The target is a monooxygenase from unclassified Paracoccaceae.

Target sequence: MKKHFMCTHAFFDDDAKQAFEDASIGMTDRQIFEMMKGEKAEMLGHWRGNDDFFFCHWYAEDEDAIIDHLDKVGFNTLMNTLPNEMPIYMAHDKITDKTAEDMVKEN

Starting minibinder: NEMSDEQVERIEEAVEKSGLEEKEPKIFKRLMIAFWFVREFRKQQKKKPSKRRKRQIAKVKAQIKDLLAQL

Predicted starting complex, target first:
Amino acid sequence: MKKHFMCTHAFFDDDAKQAFEDASIGMTDRQIFEMMKGEKAEMLGHWRGNDDFFFCHWYAEDEDAIIDHLDKVGFNTLMNTLPNEMPIYMAHDKITDKTAEDMVKEN
Amino acid sequence: NEMSDEQVERIEEAVEKSGLEEKEPKIFKRLMIAFWFVREFRKQQKKKPSKRRKRQIAKVKAQIKDLLAQL
């Protein structure tokens, strides 16, 4: 059963941050989401500013599935990833009519 | 080899009091993020022990040492 995670990613240094930006240059959001989709883990959201860290929403079997996929695409050489499981997930484009209590009970 | 959790806490306090944010703002920010990761990984490790997470903690602690060495 897959669960929702908020992952915080922190670049090792300026060179790692630049390499990450270079690796994704010219890729559309469709291409990025296709790259970040595996059997056991897939990224559903990405929020990145100009700082040395950023956030991704993952839907995955467990945190190991996320880290394994990040190994596959080579990003663990550029950044540390801190996954936090989020049993309460609500998105305006995915209304479920469930309460937060309902969501906690399902996990 | 690996810093103890108490050593990391002592170093964090020293960095916060050092005036480093003014002198080396980029290194300071990276240190603060690294301290945050160690703290959060430790909380997760207490709840659900994992060999992978122990390695992640050790890796971030090594990065703290590397950042301090740049000073």
């Amino acid at each position: 059963m897959k669960k929702h995670f908020m992952c915080t990613h922190a670049f090792f240094d300026d060179d790692a941050k630049q390499a990450f930006e270079d690796a994704s240059i010219g890729m559309t959001d469709r291409q990025i989401f296709e790259m970040m989709k595996g059997e056991k883990a897939e990224m559903l959201g990405h929020w990145r500013g100009n700082d040395d860290f950023f956030f991704c929403h993952w839907y995955a079997e467990d945190e190991d599935a996320i880290i394994d996929h990040l190994d596959k695409v080579g990003f663990n050489t550029l950044m540390n990833t801190l996954p936090n499981e989020m049993p309460i997930y609500m998105a305006h484009d995915k209304i479920t009519d469930k309460t937060a209590e309902d969501m906690v009970k399902e996990n | 080899n690996e810093m103890s959790d108490e050593q990391v806490e002592r170093i964090e306090e020293a960095v916060e009091k050092s005036g480093l944010e003014e002198k080396e703002p980029k290194i300071f920010k990276r240190l603060m993020i690294a301290f945050w990761f160690v703290r959060e990984f430790r909380k997760q490790q207490k709840k659900k022990p994992s060999k992978r997470r122990k390695r992640q903690i050790a890796k971030v602690k090594a990065q703290i040492k590397d950042l301090l060495a740049q000073l």

All structures and binding effects here come from computer prediction, not from experiments.

The first mutant is F37Y. F37, on the binder's second helix, packs against the target's T8, A10, N80, T81 and L82. Checked in silico, the change looks like a major downgrade. No reliable bound pose emerges. Tyrosine adds only a hydroxyl, so this strand surface probably lacks either room or a hydrogen bond partner for it.

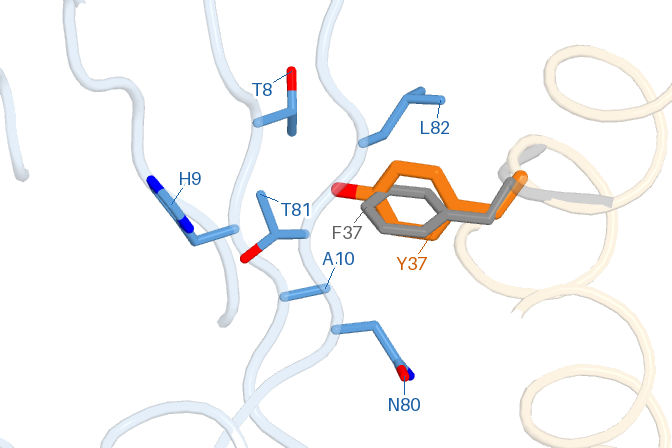
F37Y laid onto the earlier pose near T8, A10 and N80 to L82, with the old side chain gray, the new one orange and target residues blue. The close-ups each come from a single predicted structure, whose polar contacts are dashed; the text goes by what most predictions agree on, which may be fewer bonds.

Next is Q63P, on the third helix, where the glutamine rests on the target's F12 and hydrogen bonds to N80. The predicted effect on binding is a decrease. Proline keeps neither contact, although the binder's I33 and V60 now touch the target's F53 and N80. It cannot offer a hydrogen bond from its side chain, and it may also distort the helix.

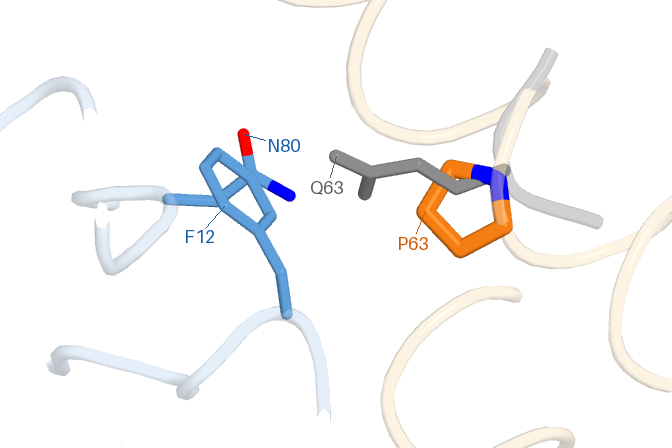
Q63P with the target's F12 and N80.

I33K changes a second-helix residue that just grazes the target's A10 and F53. Should the binder carry it, its affinity is expected to fall sharply. The complex has no dependable pose. Even a light contact can be a sheltered one, and a charge may be costly beside these nonpolar residues.

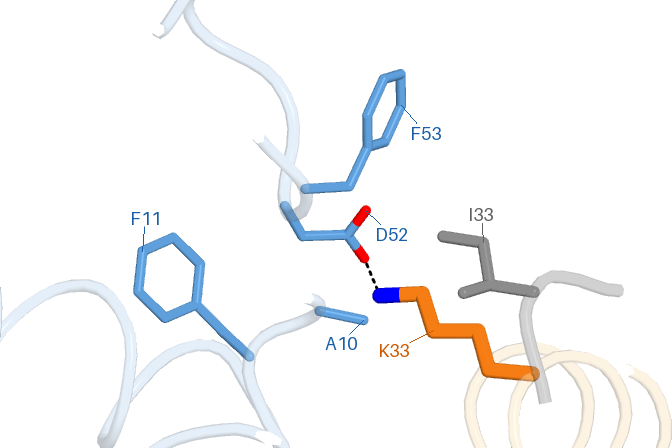
I33K with the target's A10, F11, D52 and F53.

Q63S again replaces the glutamine touching the target's F12 and N80. In silico, it looks like a big step down. The binder cannot be placed with confidence. Serine is polar, but perhaps too short to reach N80 or cover F12.

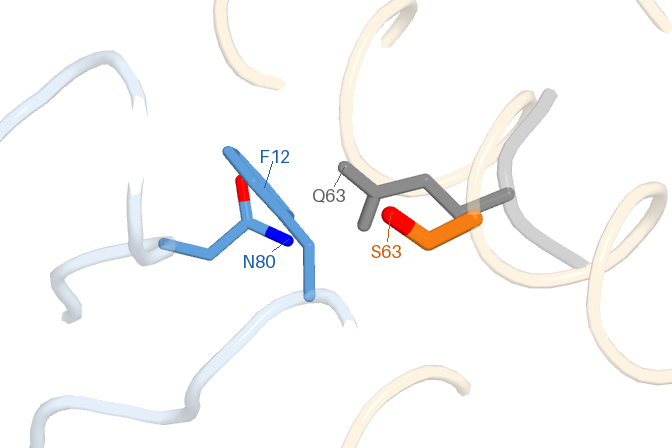
Q63S with the target's F12 and N80.

Q63D puts an acid at that same spot by F12 and N80. Predicted binding goes up, and this mutant becomes the working design. Aspartate keeps the N80 hydrogen bond but gives up F12, while the binder's R30 and I33 pack against the target's D52 and F53. A carboxylate is a good acceptor for an asparagine amide, which may explain the gain.

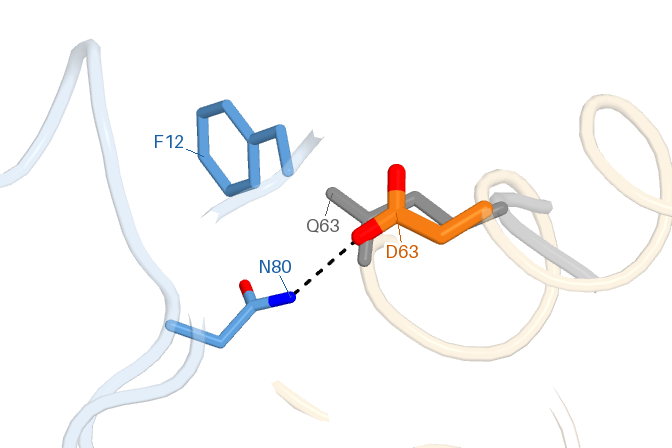
Q63D with the target's F12 and N80.

K29N replaces a second-helix lysine that lies against the target's D51 and forms a salt bridge with it. With this change, affinity is expected to rise, so it joins D63 in the working design. N29 has no lasting target contact, but the binder's R52 regains a hydrogen bond to the target's D64 backbone that was lost with Q63D. Exposed salt bridges are often worth little, and dropping this one may let the binder seat better.

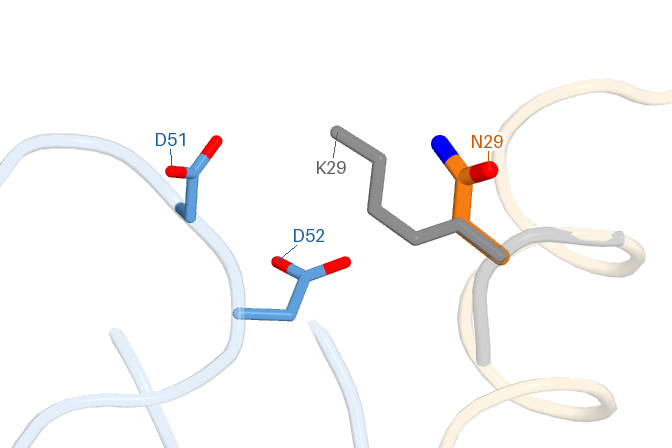
K29N with the target's D51 and D52.

R42K changes a second-helix arginine with no stable target contact. Computationally, it looks like a wash, and R42 stays. Lysine makes no contact either and has the same charge, so the target presumably sees little difference.

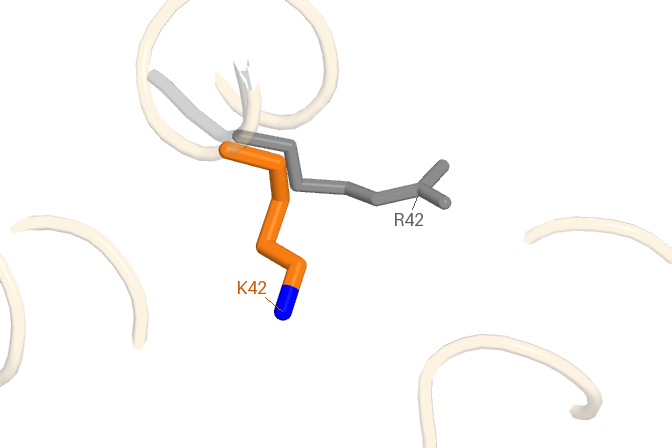
R42K, with no target residue close enough to draw.

The next mutant pairs A14T on the first helix with N29K on the second. Neither old residue holds on to the target. The prediction for binding is a decrease. T14 stays off the interface, while K29 recovers its packing and salt bridge with the target's D51. This agrees with the earlier preference for asparagine, though threonine, a poorer helix former than alanine, could contribute.

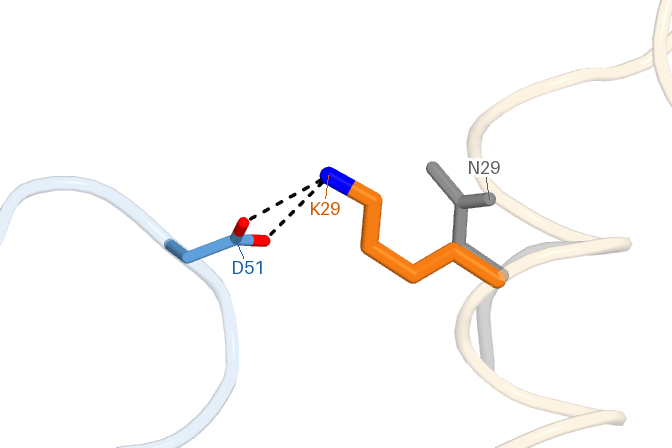
N29K with the target's D51.

R30E and E40D come together on the second helix. R30 packs against the target's D13 and D52 and forms salt bridges with D14 and D52, while E40 leans on L82. A binder carrying both is expected to lose much of its affinity. D40 still touches L82, but E30 puts a negative charge beside D14 and D52, and the binder's R52 loses several contacts. Repulsion is the likeliest cause, although neither change is tried alone.

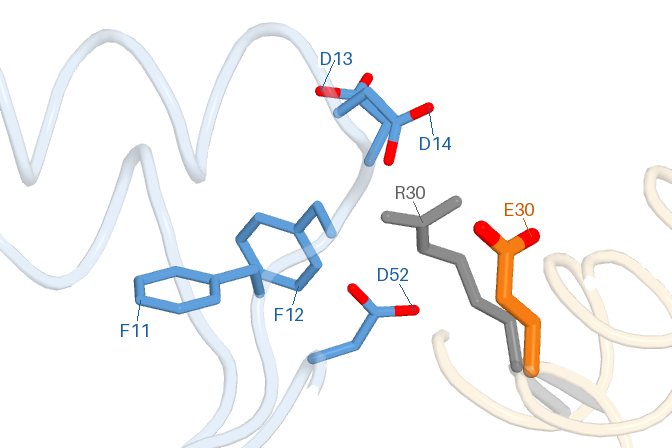
R30E with the target's F11 to D14 and D52.

F41W enlarges a second-helix ring that sits on the target's L82. Checked by computation, it looks like a downgrade. Tryptophan reaches N80 as well as L82, but the binder's D63 loses its hydrogen bond to N80, and R52 loses its packing and backbone hydrogen bond with the target's D64. The larger ring may be nudging the third helix out of place.

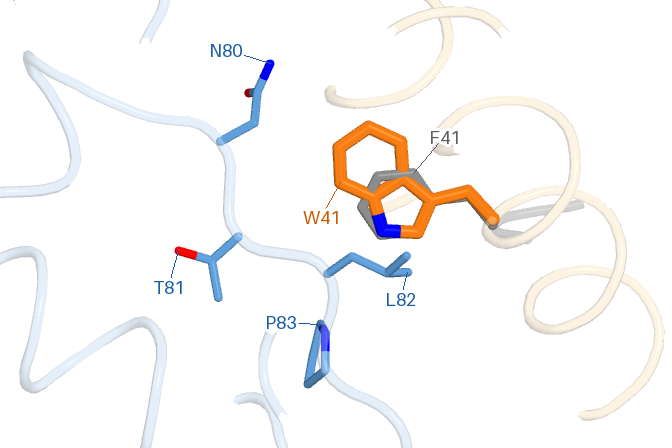
F41W with the target's N80 to P83.

F37Y is now combined with E40K, changing both the ring on the target's T8, A10 and N80 to L82 and the glutamate on L82. Predicted binding drops steeply. There is no trustworthy pose to inspect. F37Y did this by itself earlier, so little can be learned about K40 beyond its failure to rescue the tyrosine.

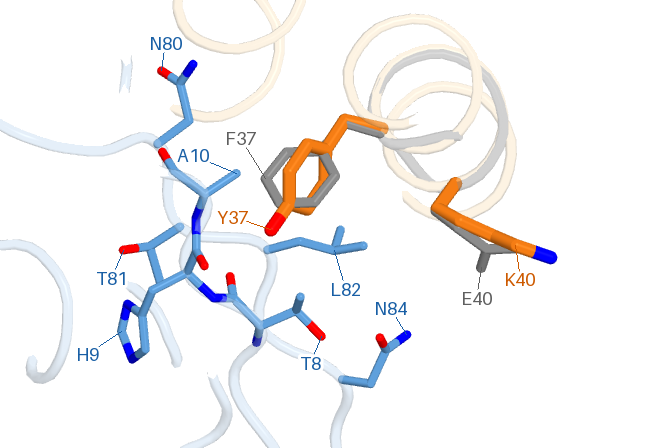
F37Y and E40K laid onto the earlier pose near the target's T8 to A10, N80 to L82 and N84.

Another pair is I33M with F41W, where the old side chains rest on the target's F53 and L82, respectively. Should the binder take both, its modelled affinity falls a long way. M33 still meets F53, W41 spans N80 and L82, and the D63 hydrogen bond to N80 disappears again. The drop exceeds that of F41W alone, suggesting that flexible methionine adds a cost here, though the contacts don't show why.

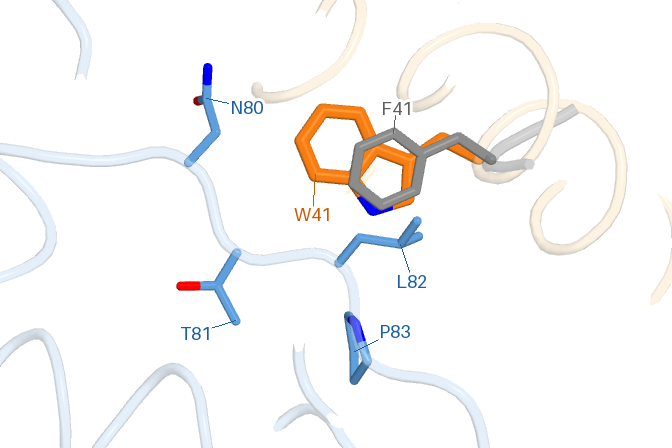
F41W with the target's N80 to P83.

R30Y swaps the arginine paired with the target's D14 and D52 for an aromatic residue. In silico, this looks like a severe downgrade. Yet tyrosine packs against F11 through D14 and D52, and hydrogen bonds to D14, D52 and the loop backbone. What it lacks is the salt bridges. Taken with the R30E mutant, this suggests that the acidic patch needs a positive charge more than extra contact.

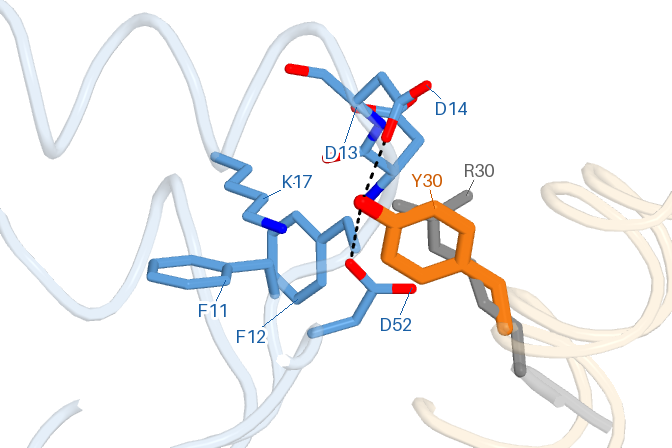
R30Y with the target's F11 to D14, K17 and D52.

E12K reverses a charge on the binder's first helix, where the glutamate has no persistent target contact. The predicted effect on binding is essentially none, and E12 stays. Lysine makes no contact either, and is probably too distant to feel the target's acidic residues.

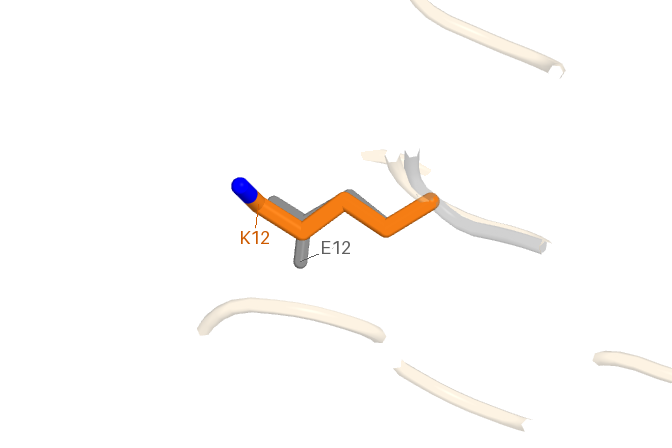
E12K, with no target residue near enough to show.

K26R and F41L are made together on the second helix. K26 forms a salt bridge with the target's D14, and F41 packs against L82. With this pair, affinity is expected to fall heavily. Both new residues keep those contacts, but the hydrogen bonds from the binder's D63 to N80 and from R52 to the D64 backbone vanish. A shifted third helix is plausible, but the blame cannot be assigned to either change.

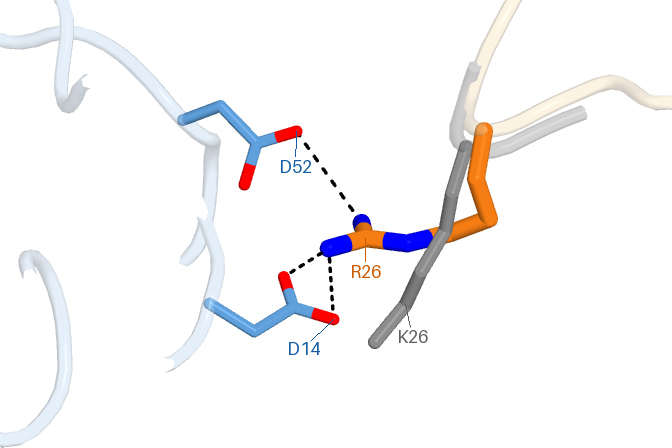
K26R with the target's D14 and D52.

K51E reverses a charge at the start of the binder's third helix, where the lysine has no regular partner on the target. The computed result looks like a draw, so K51 stays. Glutamate finds no partner either, probably because this position faces solvent.

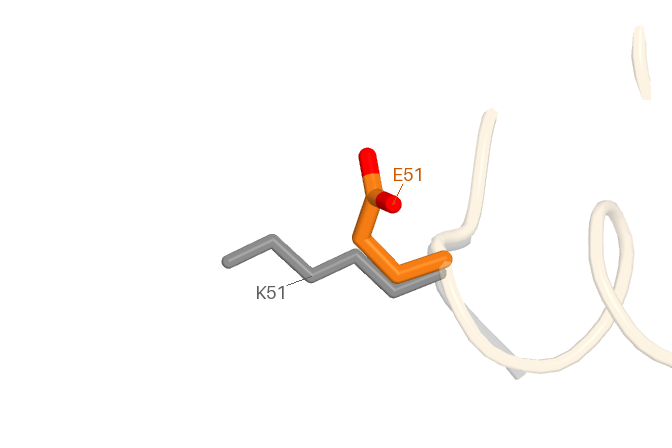
K51E, with no target residue within drawing range.

F41L is now paired with D63H. The binder's F41 sits on the target's L82, and D63 hydrogen bonds to N80. Predicted binding increases, and both changes enter the working design. L41 keeps the L82 contact, while H63 holds N80, packs against F12 and hydrogen bonds to the F12 backbone. The binder's S50, R52 and Q56 pick up the target's D64, D71 and I67, although R52 gives up its salt bridge and backbone bond with D64. Histidine's polar ring seems well suited to serving both F12 and N80. Still, neither change is isolated, and F41L's different showing beside K26R warns that context matters.

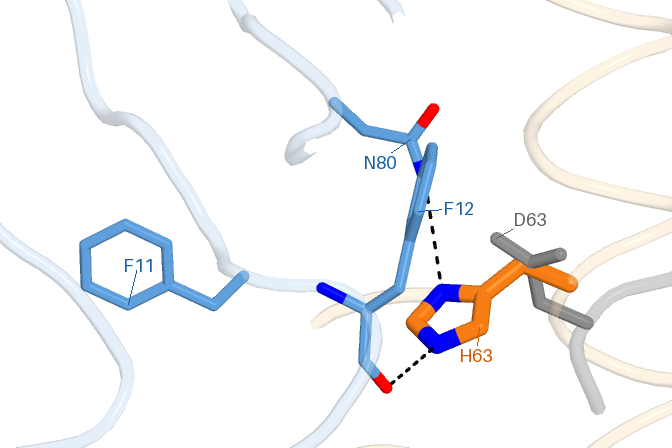
D63H with the target's F11, F12 and N80.

L41H replaces the new leucine on the target's L82. Should the binder carry it, affinity is predicted to fall, so L41 stays. Histidine still touches L82 and hydrogen bonds to the T81 backbone, but the binder's Q56 loses its own bond to that backbone, and the S50 and R52 links to the target's D64 and D71, respectively, go too. The polar ring may simply compete with Q56 while matching L82 less well.

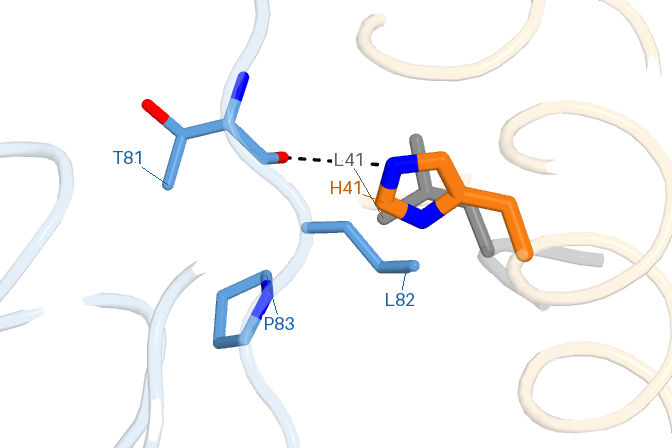
L41H with the target's T81, L82 and P83.

The best design overall carries K29N, F41L and Q63H. It has a confidently modelled interface and is predicted to bind far better than the starting design.

Final sequence: NEMSDEQVERIEEAVEKSGLEEKEPKIFNRLMIAFWFVRELRKQQKKKPSKRRKRQIAKVKAHIKDLLAQL

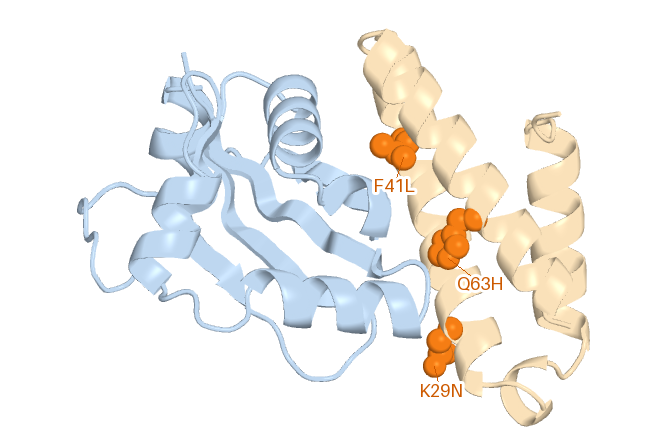
The final complex, with the target pale blue, the binder pale orange and side chains that differ from the start as orange spheres.

For this target, the predictions favor a nonpolar center on the binder's second helix. That means phenylalanine at 37 over the target's T8, A10 and N80 to L82, isoleucine at 33 near F53, and leucine at 41 on L82, with W36 and E40 alongside. They also favor arginine at 30 against the acidic D14 and D52, with K26 retained next to D14. At 29, asparagine is preferred to a lysine that bridges to D51.

On the third helix, position 63 appears to need a polar side chain that reaches the target's N80, and histidine, in company with L41, also engages F12. The binder's R52 meets D68 and D71, while Q44, Q56 and K59 hydrogen bond to the target's backbone, though none of these four is varied.

The predictions argue against a hydroxyl on the ring at 37, lysine at 33, tryptophan or histidine at 41, proline or serine at 63, and losing the positive charge at 30. The swaps at binder positions 12, 42 and 51 make little computed difference, and extra contacts alone, as with Y30 and W41, are no guarantee of better predicted binding.